The chemotaxis protein CheW presents a binder with a mixed chemical problem: a patch of nonpolar side chains must be covered, while the charged residues and exposed backbone groups around it need either partners or access to water. The variants below, all of an 86-residue minibinder, were each built on and compared with the current lead, initially the starting design. Structures were modelled, and every gain, loss or retention of binding was computed, not measured.

Target sequence: MEASIFTKQFVIFKLDNEEYGIDILRVKEIKEMMSITRIPKAAHYVRGVINLRGEVIPVIDLRKRFNLDEGNEDDNTRIIIVSVDDIVVGLIADYSSEVVEISSNAIEEAPDGAGTVDRNYISGIGKVGERLIILLDVVKLITNPAA

Starting binder: PQSRVRRLFRRITRRQRRRIQRAFRRFMRLAELGYFPGMTLRDIVRVFVEGFLGNAGFSEEFIEDMTDAIVDLVETEGPEGFNSVQ

Folding the sequences together gives this model.
């Protein structure tokens, strides 16, 4: 039995010089940085909360979530609003402006070992020309906030 | 305990009353998932109330009163107690 080849669309974002992808069906919107109410006692990677049209949602600092070095926020910094079931969170990313189609043939299993992001949160590696895009399992990331 | 919340509800709009109950249920789900480890129920409710009402011009006293009222209600009637206030 042959499996059909299909494509999926991913919202692309950057952390440092690496590209990441989130299934577009999980992305509600992408916002410019806005005022975030700090919560010092929350999980260390929770920057705080925002009020998004009457919903109070946590905003995740992905650099801290992935144990990356702190970066500088600038005009390109974005909050990617993602949703899984009735759970909505924001993800801070260095840059996001692109949606890319990736064929199922071009998605490979993430390698074992010394990657900077925990493999548990990676659904695969997408190849688009010379680009390697780390595809995030946003369901696991959002529903498993405890480290 | 519902009456305490109901009195405070008179100081917010009808639209805000409907929305705050829905938003509270969703926020408490985030807390149950573990986004706020080590925080007390009062800490969590305070963050919610300030996040929901913080830019609406309410005094810090009102934010604290609403927080305490919601906490008392949740402790007395469980998490669904706040959602049943009319």
């Amino acid at each position: 039995m042959e499996a059909s080849i299909f494509t999926k669309q991913f919202v692309i974002f950057k952390l440092d010089n690496e590209e990441y992808g989130i299934d577009i069906l999980r992305v509600k919107e992408i916002k410019e940085m806005m005022s975030i109410t700090r919560i010092p006692k929350a999980a260390h990677y929770v920057r705080g909360v925002i009020n998004l049209r009457g919903e109070v949602i946590p905003v995740i600092d992905l650099r801290k979530r992935f144990n990356l070095d702190e970066g500088n926020e600038d005009d390109n910094t974005r909050i990617i609003i993602v949703s899984v079931d009735d759970i909505v969170v924001g993800l801070i990313a260095d840059y996001s402006s692109e949606v890319v189609e990736i064929s199922s043939n071009a998605i490979e299993e993430a390698p074992d070992g010394a990657g900077t992001v925990d493999r548990n949160y990676i659904s695969g590696i997408g190849k688009v020309g010379e680009r390697l895009i780390i595809l995030l399992d946003v369901v696991k990331l959002i529903t498993n906030p405890a480290a | 305990p519902q009456s305490r919340v109901r009195r405070l509800f008179r100081r917010i709009t009808r639209r805000q009353r409907r929305r705050i109950q829905r938003a509270f249920r969703r926020f408490m789900r985030l807390a149950e998932l573990g986004y706020f480890p080590g925080m007390t129920l009062r800490d969590i409710v305070r963050v919610f109330v300030e996040g929901f009402l913080g830019n609406a011009g309410f005094s810090e006293e009102f934010i604290e009163d609403m927080t305490d009222a919601i906490v008392d209600l949740v402790e007395t009637e469980g998490p669904e107690g706040f959602n049943s206030v009319q």

## Variant 1: positions 33 and 73

This variant put aspartate in place of Leu33 and valine in place of Leu73. Leu33, on the binder's second helix, rested against CheW's Ile87 and Pro145, while Leu73, on the fourth, had no lasting target contact. Computed binding went down. Asp33 only grazed the two target residues and Val73 stayed out of contact, so a charge beside nonpolar groups was the likelier cause, though neither replacement was tested alone.

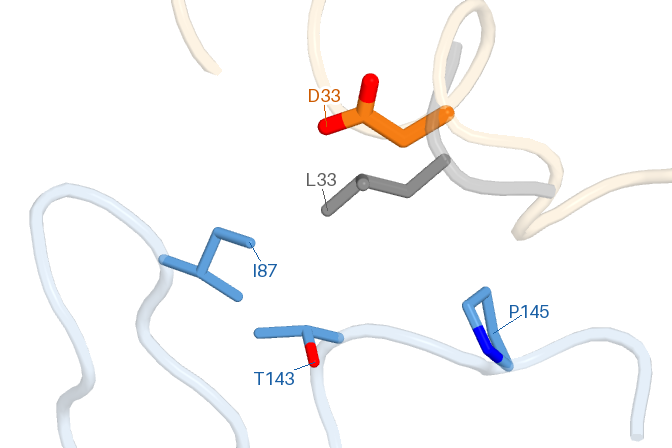
Aspartate (orange) in place of Leu33 (gray), with CheW's Ile87, Thr143 and Pro145 (blue). Throughout, dashed lines are the polar contacts of just the one model drawn; the text follows the consensus of the predictions, so the two can differ.

## Variant 2: position 35

Isoleucine went in place of Tyr35, a loop residue that touched CheW's Pro58, Ile60, Val89 and Pro145 and hydrogen-bonded to the target backbone at Ala43 and Ile142. The variant was predicted to bind worse. Isoleucine kept only the Pro58 contact, probably because it lacked the ring's reach and the hydroxyl group.

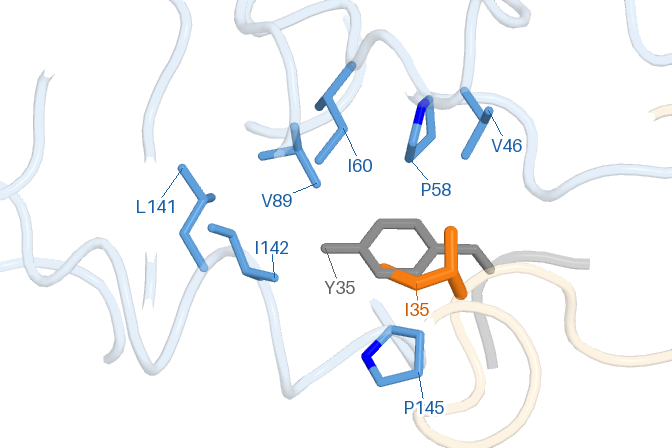
Isoleucine in place of Tyr35, with CheW's Pro58, Ile60, Val89, Ile142 and Pro145.

## Variant 3: position 26

On the second helix, serine was put in place of Arg26, which had formed a salt bridge with CheW's Glu55. The replacement was computed to be favorable, and this became the current lead. Ser26 lay against the target's Ile87 and hydrogen-bonded to its Val88 backbone. Binder residues Ala23, Arg25 and Phe27 gained contacts while Leu33 and Tyr35 lost some, suggesting that a short polar side chain let the helix settle differently.

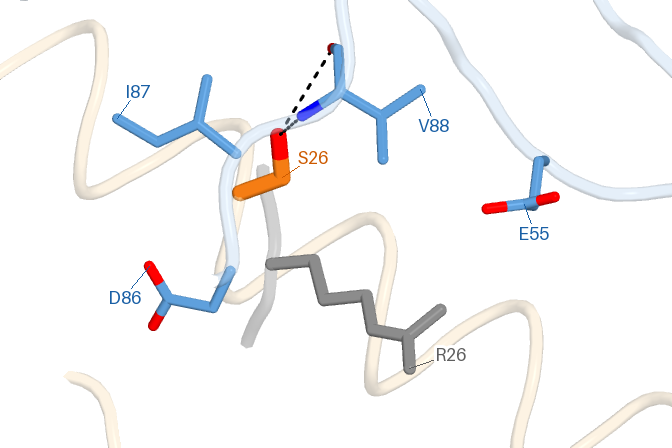
Serine in place of Arg26, with CheW's Glu55, Asp86, Ile87 and Val88.

## Variant 4: position 52

Glycine went in place of Phe52, a third-helix residue that in the current lead only brushed CheW's Asn51 and Val56. Computed binding went up, and Gly52 was carried forward. Glycine itself made little contact, but the binder's Arg25 and Asp43 gained salt bridges to the target's Asp86 and Lys41, respectively. Removing a bulky, poorly engaged ring may have improved the fit elsewhere.

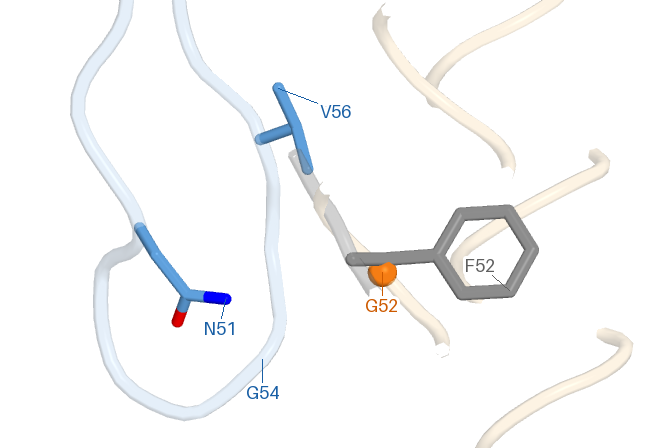
Glycine in place of Phe52, with CheW's Asn51, Gly54 and Val56.

## Variant 5: position 47

Leucine was tried in place of Val47, which sat on the third helix against CheW's Ile39 and Val49. Predicted binding hardly moved, and valine stayed. Leucine touched the same pair, so one extra carbon appeared to fit without adding anything useful.

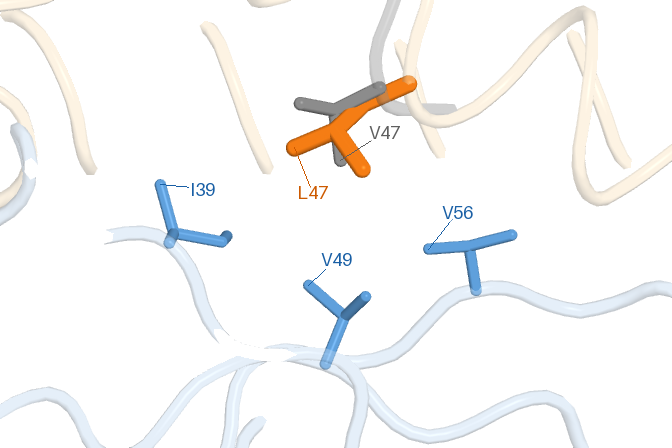
Leucine in place of Val47, with CheW's Ile39, Val49 and Val56.

## Variant 6: positions 26 and 48

Lysine in place of Ser26 was combined with tryptophan in place of Phe48. The serine had engaged CheW's Ile87 and Val88, and the third-helix phenylalanine its Val56. The pair was computed to be strongly unfavorable. Lys26 traded the backbone hydrogen bond for a salt bridge with the target's Glu55, resembling the earlier arginine, and Trp48 made no persistent contact. This variant alone could not apportion the loss.

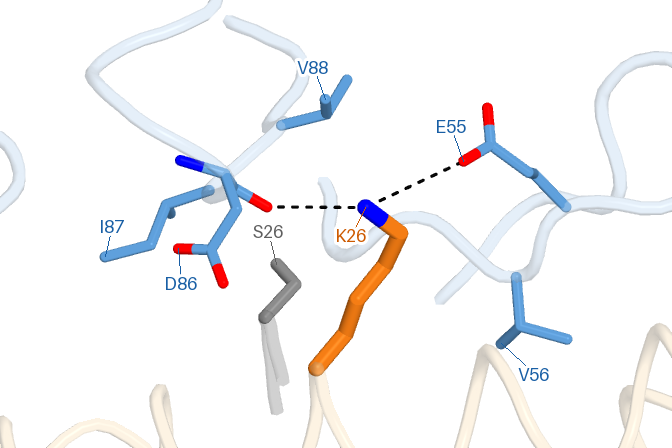
Lysine in place of Ser26, with CheW's Glu55, Val56, Ile87 and Val88.

## Variant 7: position 29

Histidine went in place of Arg29, which leaned on CheW's Ile87 from the second helix. The change was computed to be roughly neutral and was not kept. His29 held that contact and hydrogen-bonded to the target's Asp86, but the binder's Arg25 lost its salt bridge to the same aspartate, perhaps cancelling the gain.

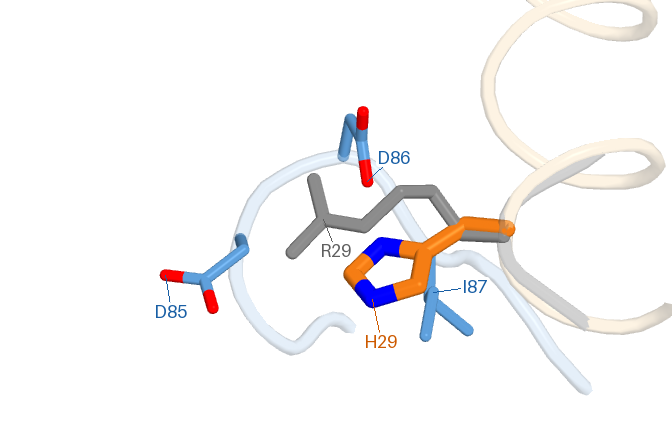
Histidine in place of Arg29, with CheW's Asp85, Asp86 and Ile87.

## Variant 8: positions 27 and 30

The second helix received leucine in place of Phe27 and valine in place of Leu30. Phe27 had covered CheW's Val49, Val56 and Pro58, and Leu30 the target's Pro58, Ile87 and Val89. Computed binding went down sharply. Leu27 retained only the Val56 contact and Val30 only the Pro58 contact. The smaller side chains probably left the nonpolar patch underfilled, although their separate effects were unknown.

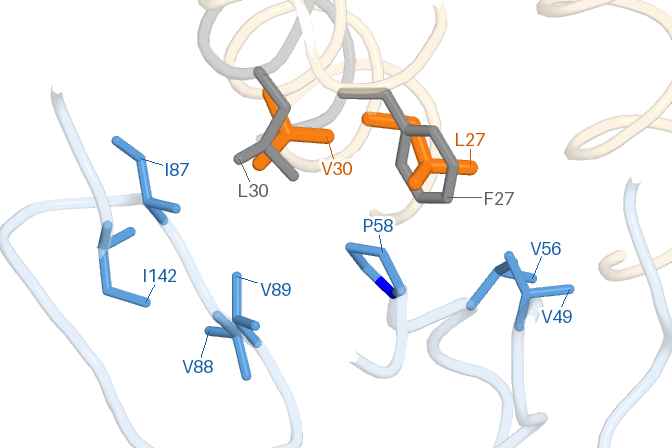
Leucine in place of Phe27 and valine in place of Leu30, with CheW's Val49, Val56, Pro58, Ile87 and Val89.

## Variant 9: positions 29 and 48

This variant had lysine in place of Arg29 and isoleucine in place of Phe48, residues that had touched CheW's Ile87 and Val56, respectively. It was predicted to bind about as well as the current lead, which stood. Lys29 added a salt bridge with the target's Asp86, while Ile48 scarcely reached its Val56. Either both changes mattered little or they offset each other.

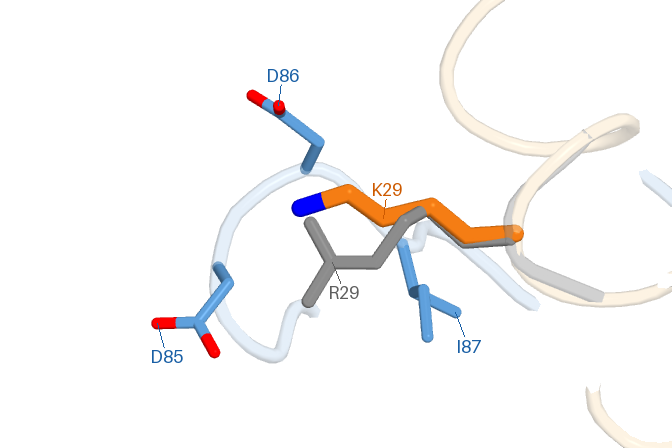
Lysine in place of Arg29, with CheW's Asp85, Asp86 and Ile87.

## Variant 10: position 36

Tyrosine was put in place of Phe36, a loop residue lying against CheW's Ala42. The replacement was computed to be unfavorable. Tyr36 made only glancing contacts, and the binder's Leu30 lost touch with the target's Pro58. The added hydroxyl, costly to bury without a partner, may have displaced the ring.

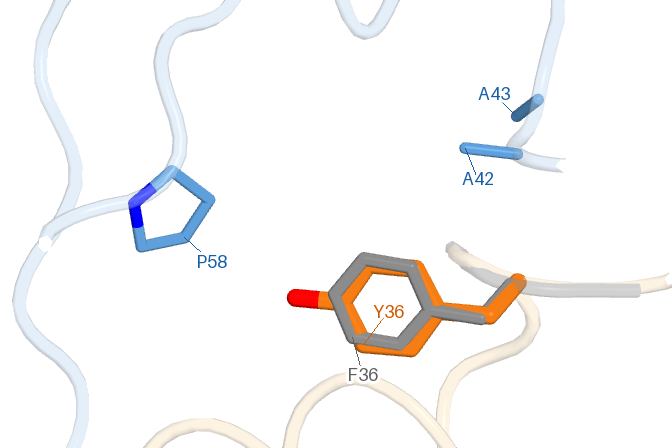
Tyrosine in place of Phe36, with CheW's Ala42, Ala43 and Pro58.

## Variant 11: position 55

Arginine went in place of the binder's Asn55, a third-helix residue in faint contact with CheW's Asn51. Computed binding stayed about level, and the current lead was retained. Arginine found no steady partner, consistent with a position at the margin of the interface.

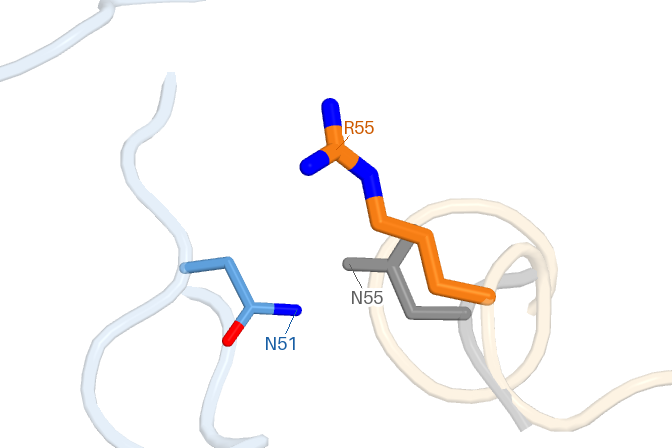
Arginine in place of Asn55, with CheW's Asn51.

## Variant 12: position 26

Asparagine was tried in place of Ser26, which touched CheW's Ile87 and bonded to its Val88 backbone. Predicted binding was essentially unchanged, so serine remained. Asn26 made the same hydrogen bond and also rested on that valine, supporting the idea that this position suited a short polar group.

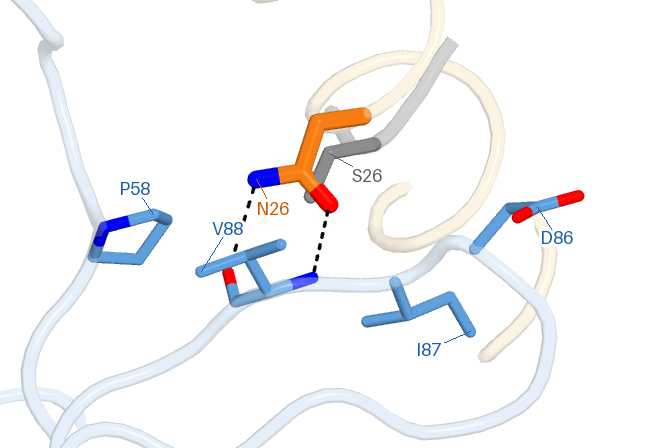
Asparagine in place of Ser26, with CheW's Pro58, Asp86, Ile87 and Val88.

## Variant 13: position 47

This variant carried tryptophan in place of Val47, the neighbor of CheW's Ile39 and Val49. It was predicted to bind worse. Trp47 kept only the Val49 contact, the binder's Phe36 and Met39 came off the target's Ala42, and the salt bridge to its Lys41 disappeared. Since leucine had been tolerated, the much larger indole probably exceeded the available room.

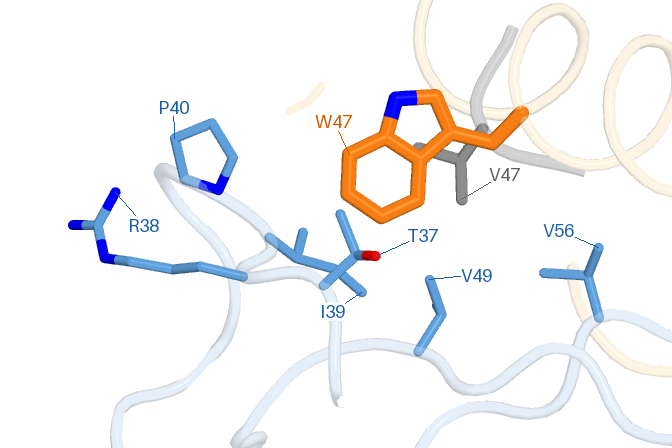
Tryptophan in place of Val47, with CheW's Ile39, Pro40, Val49 and Val56.

## Variant 14: position 26

Lysine went in place of Ser26, the partner of CheW's Ile87 and Val88, this time as the only replacement. Computed binding went down steeply. Lysine again paired with the target's Glu55 instead of its backbone, and the binder's Arg19, Arg22 and Arg25 all lost contacts. Lysine was thus sufficient for a large predicted loss like that of variant 6, plausibly because a long cation here unsettled the helix and competed with Arg22 for the glutamate.

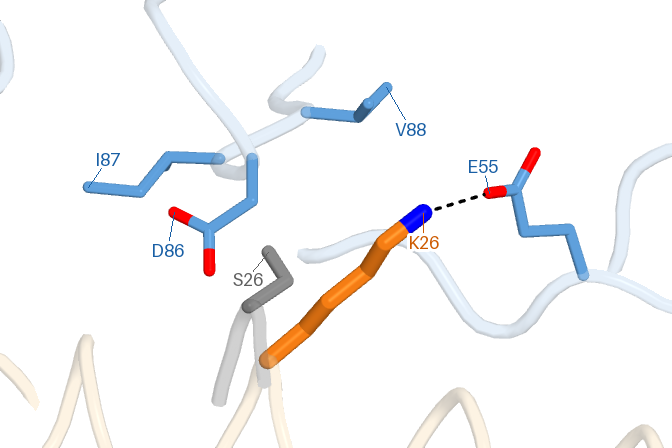
Lysine in place of Ser26, with CheW's Glu55, Asp86, Ile87 and Val88.

## Variant 15: positions 19 and 55

Asparagine in place of Arg19 came with proline in place of Asn55. Arg19, on the second helix, had hydrogen-bonded to the backbone of CheW's Arg53 and touched its Gly54, while Asn55 had skimmed the target's Asn51. The combination was computed to be favorable and became the current lead. Asn19 bonded to the backbone of CheW's Gly54 and lay against that residue and Glu55, whereas Pro55 remained peripheral. The contacts pointed toward Asn19, but an effect of proline on the binder's shape could not be excluded.

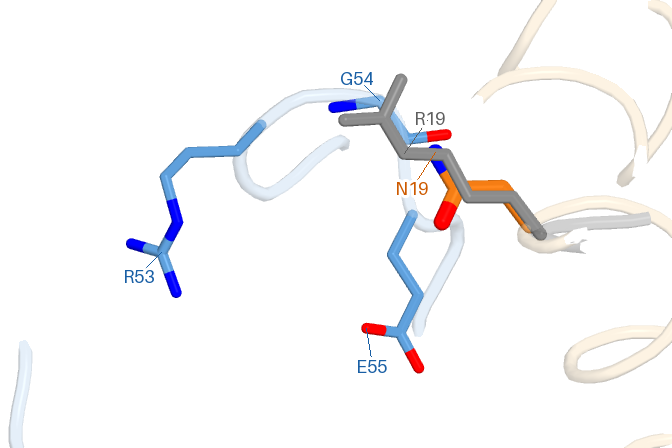
Asparagine in place of Arg19, with CheW's Arg53, Gly54 and Glu55.

## Variant 16: position 51

On the third helix, alanine went in place of Gly51, whose backbone hydrogen-bonded to CheW's Asn51. The replacement made no clear difference to computed binding and was not adopted. Alanine preserved the bond and added a contact with the target's Val56, apparently too small a gain to matter.

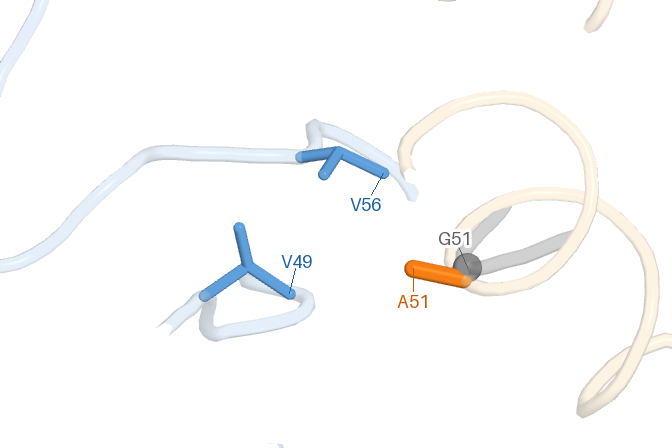
Alanine in place of Gly51, with CheW's Val49 and Val56.

## What the predictions favored

Variant 15 was the best design overall and was predicted to bind far better than the start. It carried asparagine in place of Arg19, serine in place of Arg26, glycine in place of Phe52 and proline in place of Asn55.

Final binder: PQSRVRRLFRRITRRQRRNIQRAFRSFMRLAELGYFPGMTLRDIVRVFVEGGLGPAGFSEEFIEDMTDAIVDLVETEGPEGFNSVQ

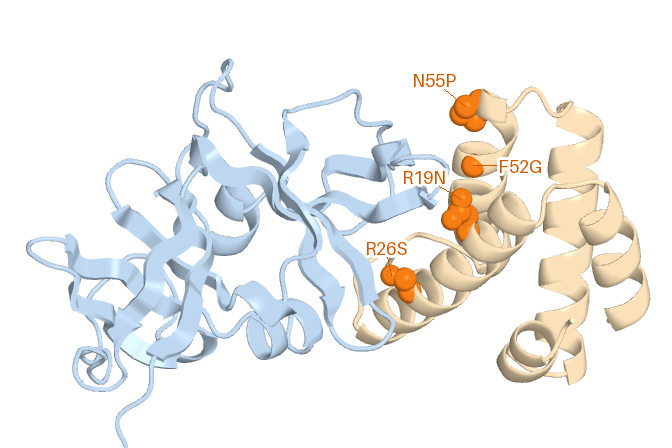
The final complex, with CheW in pale blue, the binder in pale orange and the side chains that differ from the start as orange spheres.

The predictions favored a well-filled nonpolar center, with the binder's Phe27 and Leu30 covering CheW's Val49, Val56, Pro58, Ile87 and Val89. Around these, they favored a nonpolar residue such as leucine at binder position 33, tyrosine at 35 for packing and hydrogen bonding, phenylalanine at 36, and a modest aliphatic side chain, valine or leucine, at 47.

At the polar edge, they favored short side chains that bonded to the target backbone: serine or asparagine at binder position 26 and, less certainly, asparagine at 19. Glycine was preferred to phenylalanine at 52, while positions 29, 51 and 55 tolerated the alternatives tried. The predictions argued against lysine or arginine at 26 despite the salt bridge on offer, and against isoleucine at 35, tyrosine at 36, tryptophan at 47, shrinking 27 and 30 together and, probably, a negative charge at 33.